ZapA is a cell division protein, and the target here was a ZapA sequence from Nitrososphaerota, possibly a single domain of it. The site was mostly helical, with adjoining loop and strand residues, and offered both hydrophobic and polar side chains.

Target sequence: MIIQEITVNGKKFNLRLADQSIMEARRLKALYNAAYEDPESFEEVSSAISNTINQLATYVEPEVSDSDLDGVIQAIMKVVEEKSKEVAELKKPETSEKLRKEPGKAHKTRKKSKK

Starting binder, a nanobody of 123 residues: QVQLVESGGGLVQPGGSLRLSCAASGFTISETSMTWVRQAPGKGPEWIATITRDGSPYYDDSTKGRFTISRDNAKNTLYLQMTSLKPEDTALYYCAKFEFTLIGDRWHVSMYRGPGTQVTVSS

A model of the two together, with the target as the first chain:
Amino acid sequence: MIIQEITVNGKKFNLRLADQSIMEARRLKALYNAAYEDPESFEEVSSAISNTINQLATYVEPEVSDSDLDGVIQAIMKVVEEKSKEVAELKKPETSEKLRKEPGKAHKTRKKSKK
Amino acid sequence: QVQLVESGGGLVQPGGSLRLSCAASGFTISETSMTWVRQAPGKGPEWIATITRDGSPYYDDSTKGRFTISRDNAKNTLYLQMTSLKPEDTALYYCAKFEFTLIGDRWHVSMYRGPGTQVTVSS
């Protein structure tokens, strides 16, 4: 488990990076994409988004206020995406899927980093 | 009533530049995060950038360095400055926001997005 400091609205927060917090951040990114694609179906995903956000907030200290929440979420997603890229590069698959092995630019197709 | 209306799209040659605008009404853009998303035909949505309440920008790596998110709080307007445009940037571009509300001890969420503005990068 790693403690990652983030700065949001001029305030410092500590994020606990663990398998569960990383998994929840990835889930949130997928849920945001679903919401963007079909706004009329937002009510169907809104509970899942809310649940995921409430889980992610438990990994952050000090307690996140209303005014800081959206910035904290963005910072978490950025940190998790960067850590996912680092792990993927170190674990270059010996036997895993060979498609999508695009060094540098390509794990950039913004949605290709799924962690 | 929250409304988001995008403008500034059009046809541009590769290497060109465009500035997209998102006029917001019914809320104050400086009090929330604002996001740009794009969607090309036949593809899922692609997050591009978010500017948070304090003005901090976050970018997807695929457009980082070429696209800049900004806002003008006096005009309640969000911008996306795009440079070095490529055919792969062709898409419908729209702005969006999530609104978070703490009710009791749990966060609840609403989402708003505009209808979008078409950007076409072609010779």

Residues are numbered sequentially along each chain, not by an antibody scheme. Every structure was modelled, and every binding outcome was a prediction drawn from those models, not a measurement. Each step was made on the best design so far, called the reference, and compared with it.

## Step 1: Positions 102 and 109

Replacing L with N at position 102 and V with L at position 109, both in CDR3, was a loser for predicted binding. Residue 102 remained peripheral. L109 kept the target's S46 and I49 and added a backbone hydrogen bond to S50, but lost F42. Leucine may have fitted less well, although the two replacements could not be separated.

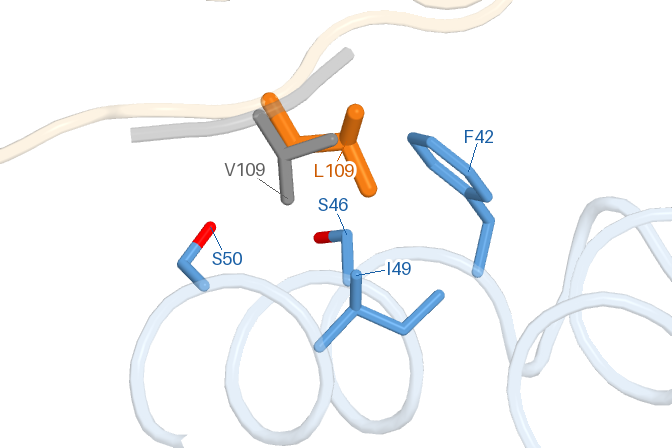
V to L at position 109, with the old side chain in gray, the new one in orange, and target F42, S46, I49 and S50 in blue. Dashes in these pictures mark polar contacts in a single prediction; the text counts only contacts that most of the models share.

## Step 2: Position 35

For T to V at position 35, in CDR1, the predicted change in binding was essentially nil. Valine packed against the target's Y36, which threonine had only grazed, while binder Y58 lost target A75. The gain and loss may have cancelled, and threonine was retained.

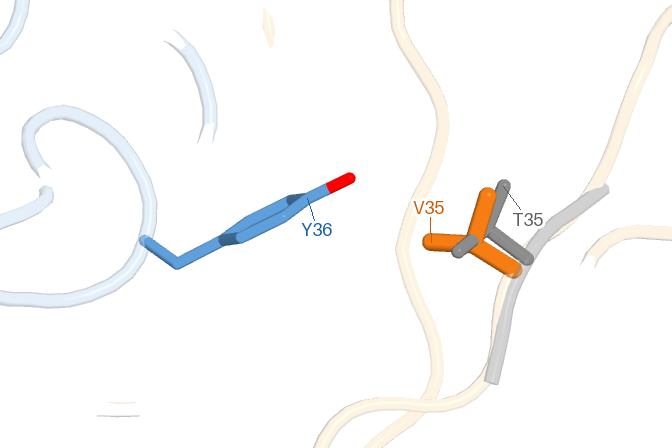
T to V at position 35, beside target Y36.

## Step 3: Position 111

Introduced into the reference, M to T at position 111 produced a large loss in predicted binding. This CDR3 methionine had lain against the target's A35, Y36, P39 and F42. Short, polar threonine probably could not cover that hydrophobic patch, but the variant gave no reliable bound structure to inspect.

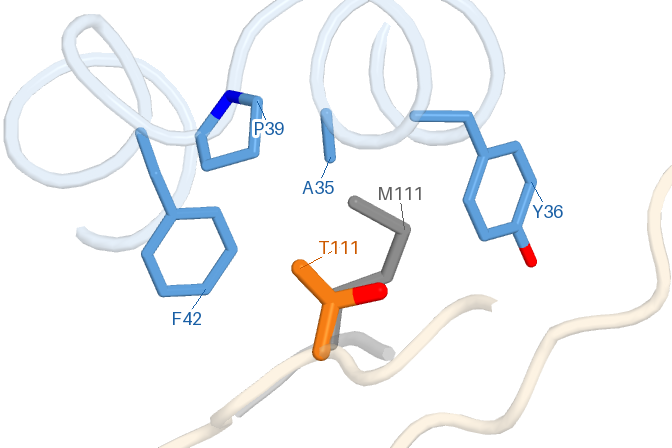
M to T at position 111, with target A35, Y36, P39 and F42.

## Step 4: Positions 33 and 98

With S to H at position 33 in CDR1 and F to R at position 98 in CDR3, predicted affinity was lowered. Histidine still touched the target's D70 but lacked serine's hydrogen bonds to it. Arginine gave up packing on target A35, Y36 and F42 for hydrogen bonds to Y32 and Y36 and a salt bridge with D70. Either exchange could have been costly.

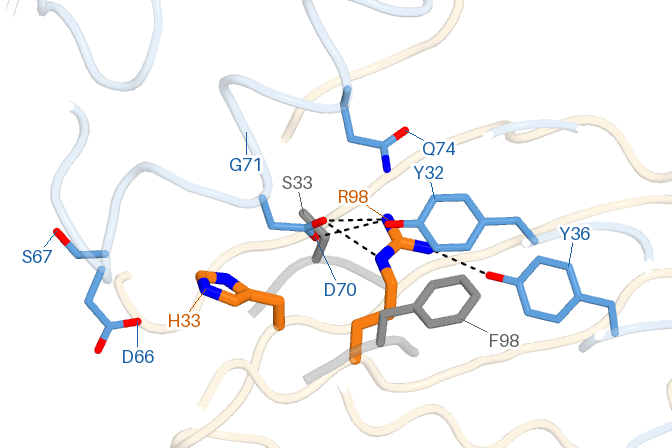
F to R at position 98 and S to H at position 33, near target Y32, Y36 and D70.

## Step 5: Position 106

In this binder, R to S at position 106 was a setback for predicted binding. The CDR3 arginine had hydrogen-bonded to the target's N51 and rested on N54, whereas serine scarcely reached N54. Binder S33 also lost its backbone hydrogen bond to target D70. A long polar side chain appeared useful here.

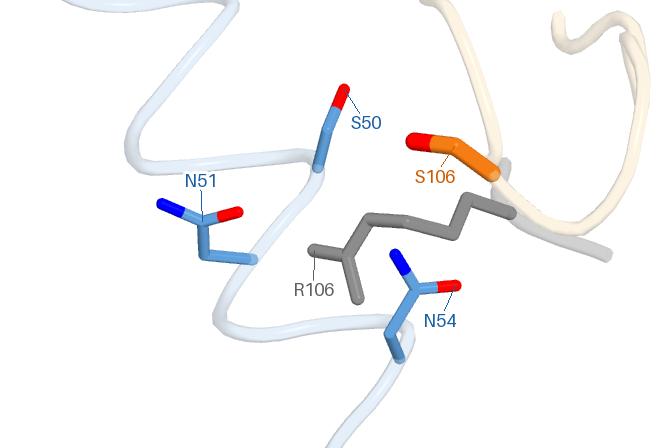
R to S at position 106, with target S50, N51 and N54.

## Step 6: Position 110

The replacement of S with E at position 110, in CDR3, was a winner for predicted binding and was carried forward. Both residues only brushed the target's F42, so the benefit was probably indirect. Binder R53 gained a salt bridge with target D68, though it also neared the like-charged K11, and binder Y94 hydrogen-bonded to the backbone of target Y36. Binder T52 lost its packing on target G71 and Q74.

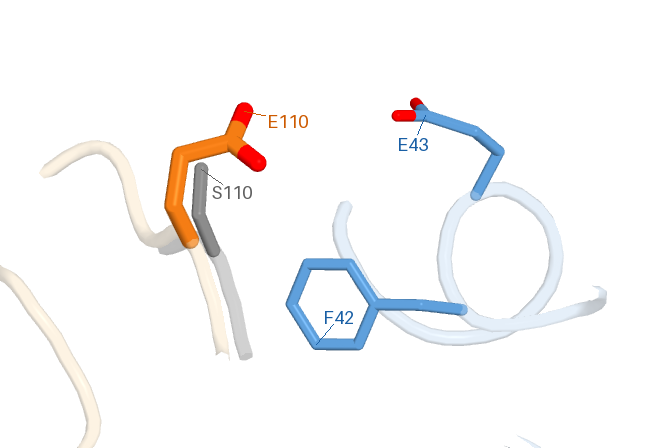
S to E at position 110, near target F42 and E43.

## Step 7: Position 53

For T in place of R at position 53, in CDR2, the computed change in binding was a large decrease. Threonine hydrogen-bonded to the target's N9 and removed the like-charge approach to K11, but forfeited the salt bridge with D68. Binder D54 also lost contacts with target N9, and binder D61 its salt bridge with target K85. Arginine seemed to anchor this loop.

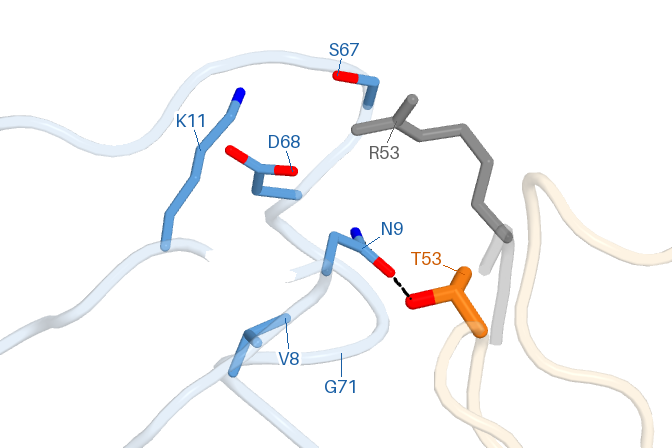
R to T at position 53, with target N9, K11, S67 and D68.

## Step 8: Position 105

Made in the reference, D to N at position 105 produced a loss in predicted binding. This CDR3 residue hardly met the target's N54 with or without its negative charge, and the contacts did not explain the result.

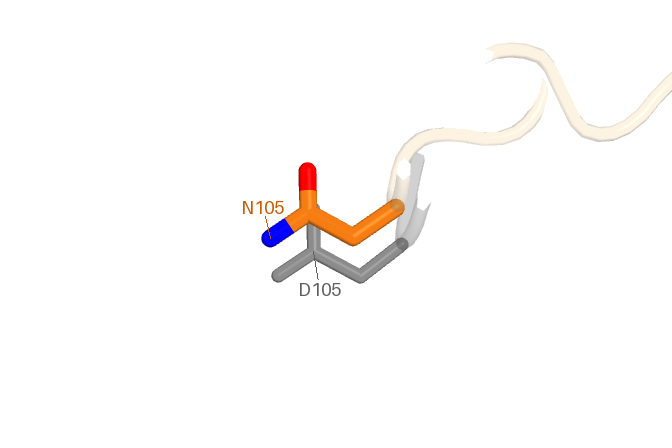
D to N at position 105, with no target residue close enough to be drawn.

## Step 9: Positions 59 and 111

With Y to G at position 59 in CDR2 and M to F at position 111 in CDR3, predicted affinity was raised, and both entered the reference. Residue 59 stayed at the margin, near the target's K78. Phenylalanine covered the same target residues as methionine, A35, Y36, P39 and F42, and its ring plausibly suited their partly aromatic surface. Elsewhere, binder Q39 gained a hydrogen bond to target E37, and binder Y58 traded packing on target K78 for a hydrogen bond to the backbone of T7. Neither replacement could be credited alone.

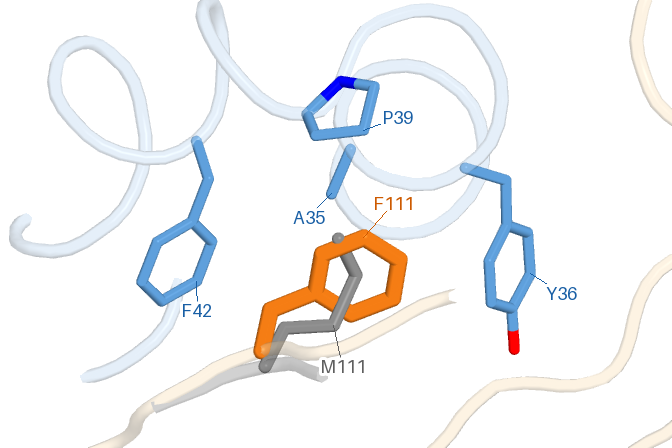
M to F at position 111, against target A35, Y36, P39 and F42.

## Step 10: Position 35

Introduced into this binder, T to L at position 35 was a setback for modelled binding. Leucine packed against the target's Y36, but framework residues Q39 and P45 lost contact with target E37 and N33, respectively. As with valine, closer contact with Y36 brought no benefit, and the extra bulk may have displaced the framework.

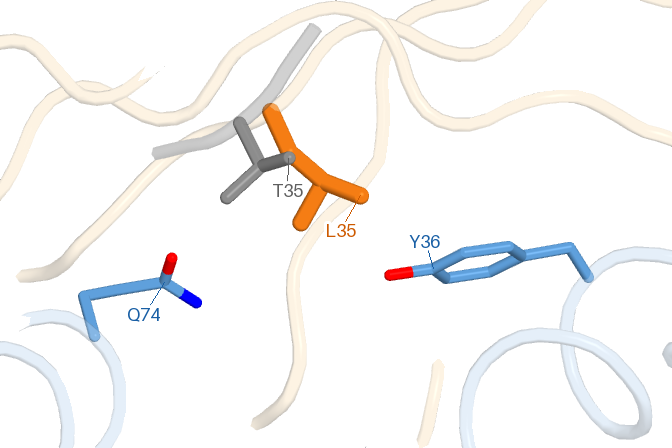
T to L at position 35, with target Y36 and Q74.

## Step 11: Positions 98 and 100

The pairing of F to Y at position 98 with F to V at position 100 was a heavy loser for predicted binding. In the reference, binder F98 had met the target's Y32, A35 and Y36, and binder F100 the target's I53, L69 and D70. The variant could not be placed with confidence. An added hydroxyl, a missing ring or both may have disrupted this CDR3 packing.

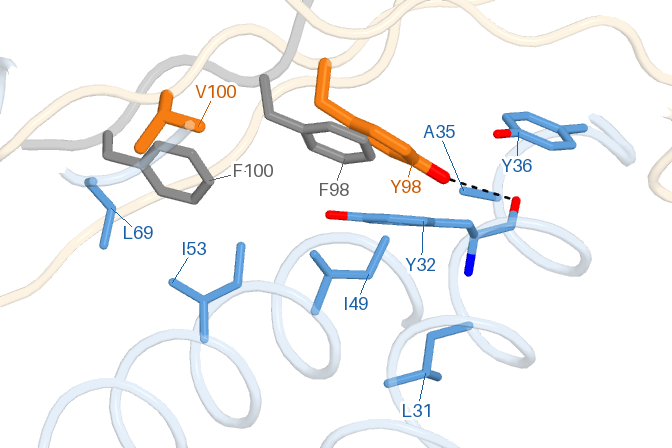
F to Y at position 98 and F to V at position 100, with target Y32, A35, Y36, I53 and L69.

## Step 12: Position 54

For D to Y at position 54, in CDR2, the predicted change in binding was a decrease. Aspartate had formed hydrogen bonds with the target's loop at N9 and G10. Tyrosine lost them, although it still touched N9 and now hydrogen-bonded to target S67. Binder S33 and R53 lost backbone hydrogen bonds too, suggesting that the ring unsettled nearby contacts.

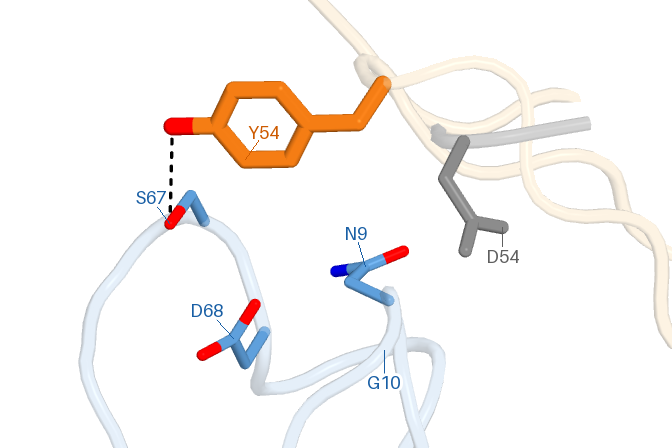
D to Y at position 54, with target N9, G10, S67 and D68.

## Step 13: Position 102

Introduced into the reference, L to V at position 102 produced a loss in computed binding. Valine packed against the target's D66, which leucine had only skimmed, but a carboxylate offers little to a nonpolar group. The cost may have arisen in CDR2, where R53 lost contacts with target N9 and D54 its hydrogen bond to target G10.

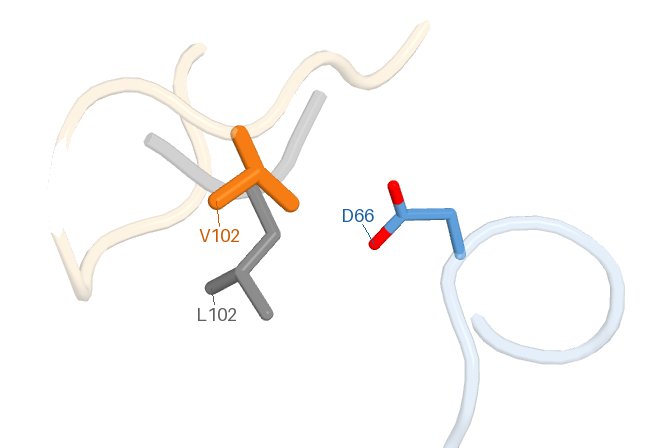
L to V at position 102, beside target D66.

## Step 14: Position 98

With F to K at position 98, predicted affinity fell far below that of the reference. Lysine kept contact with the target's Y32, hydrogen-bonded to Y36 and formed a salt bridge with D70, but no longer packed on A35 or Y36. Echoing the arginine variant, this single replacement suggested that polar bonds could not repay the loss of the ring and the cost of burying a charge.

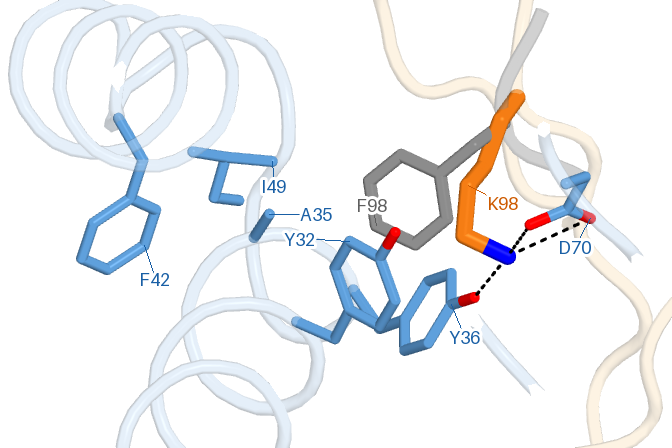
F to K at position 98, with target Y32, A35, Y36 and D70.

## Step 15: Position 52

In this binder, T to I at position 52 was an improvement for predicted binding and was kept. The CDR2 threonine had made only glancing contact with the target's N9 and G71. Isoleucine packed onto G71, probably filling the space that a glycine leaves on a helix surface. Binder Y58 regained target K78, although binder Q39 lost target E37.

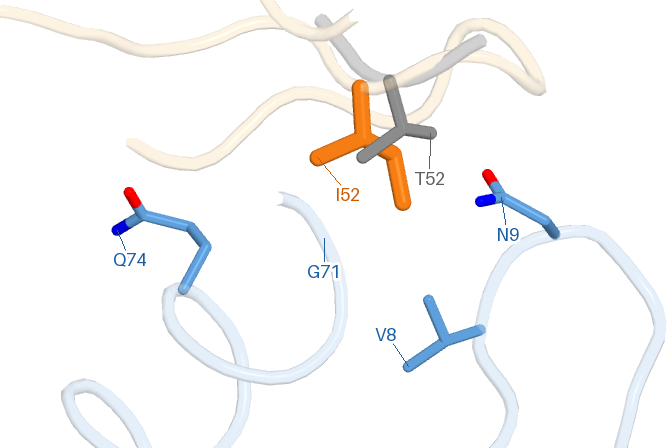
T to I at position 52, with target V8, N9, G71 and Q74.

## Step 16: Positions 53 and 111

Together, R to N at position 53 and F to V at position 111 lost by a wide margin in predicted binding. Asparagine kept contact with the target's N9 and the backbone of S67, but lacked the salt bridge with D68. Valine retained target Y36 and F42 but lost A35. Shortening either side chain to threonine had already been damaging, so both may have contributed.

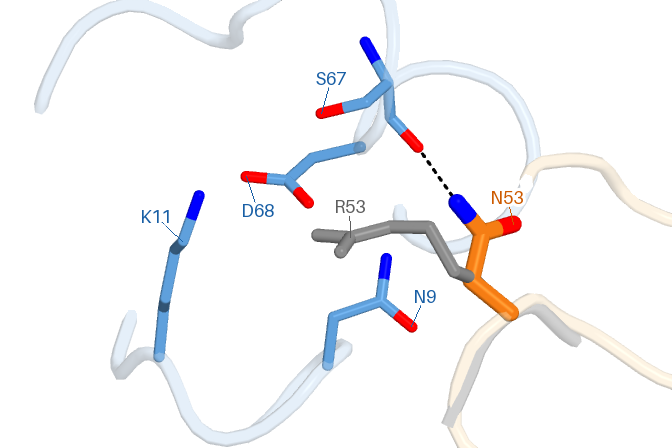
R to N at position 53, with target N9, K11, S67 and D68.

## Step 17: Positions 33 and 109

For S to R at position 33 with V to S at position 109, the predicted change in binding was a large decrease. Arginine exchanged serine's hydrogen bonds to the target's D70 for a salt bridge. S109 hydrogen-bonded to target S50 but gave up packing on F42, S46 and I49, and binder T50 and I52 lost target Q74 and G71. The new polar bonds apparently did not compensate, though neither replacement was isolated.

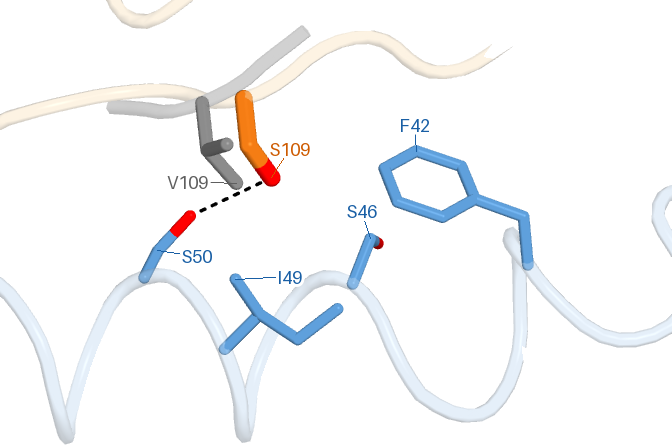
V to S at position 109, with target F42, S46, I49 and S50.

## The resulting design

The best design was that of step 15, which had a confidently modelled interface and was predicted to bind far better than the start. It carried T to I at position 52, Y to G at position 59, S to E at position 110 and M to F at position 111.

Final sequence: QVQLVESGGGLVQPGGSLRLSCAASGFTISETSMTWVRQAPGKGPEWIATIIRDGSPYGDDSTKGRFTISRDNAKNTLYLQMTSLKPEDTALYYCAKFEFTLIGDRWHVEFYRGPGTQVTVSS

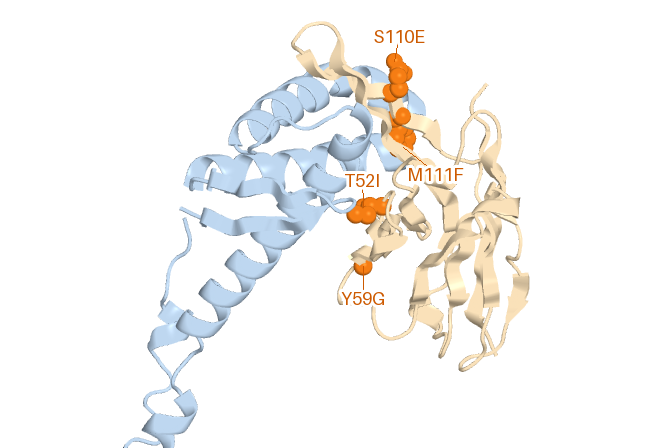
The whole final complex, with the target in pale blue, the binder in pale orange and the side chains that differ from the start as orange spheres.

## What the target asked of a binder

The predictions favored large hydrophobic side chains at binder positions 98 and 111, covering the target's patch around A35, Y36 and F42. Binder F100 and V109 extended this packing toward target I49, I53 and L69, though they were changed only in pairs.

At the polar part of the site, the predictions favored arginine at position 53 opposite target D68, aspartate at 54 against the target's N9 loop, and arginine at 106 reaching target N51. Isoleucine at 52 suited the surface over target G71. On evidence from paired replacements, a small hydrogen-bonding serine at 33 suited target D70. Glutamate at 110 helped despite little direct contact.

The replacements to avoid were a positive charge at 98, short side chains at 53, 106 or 111, and bulky ones at 35 or 54. Even the peripheral positions 102 and 105 were not free to vary. A new hydrogen bond or salt bridge did not ensure better predicted binding when it came at the expense of existing contacts.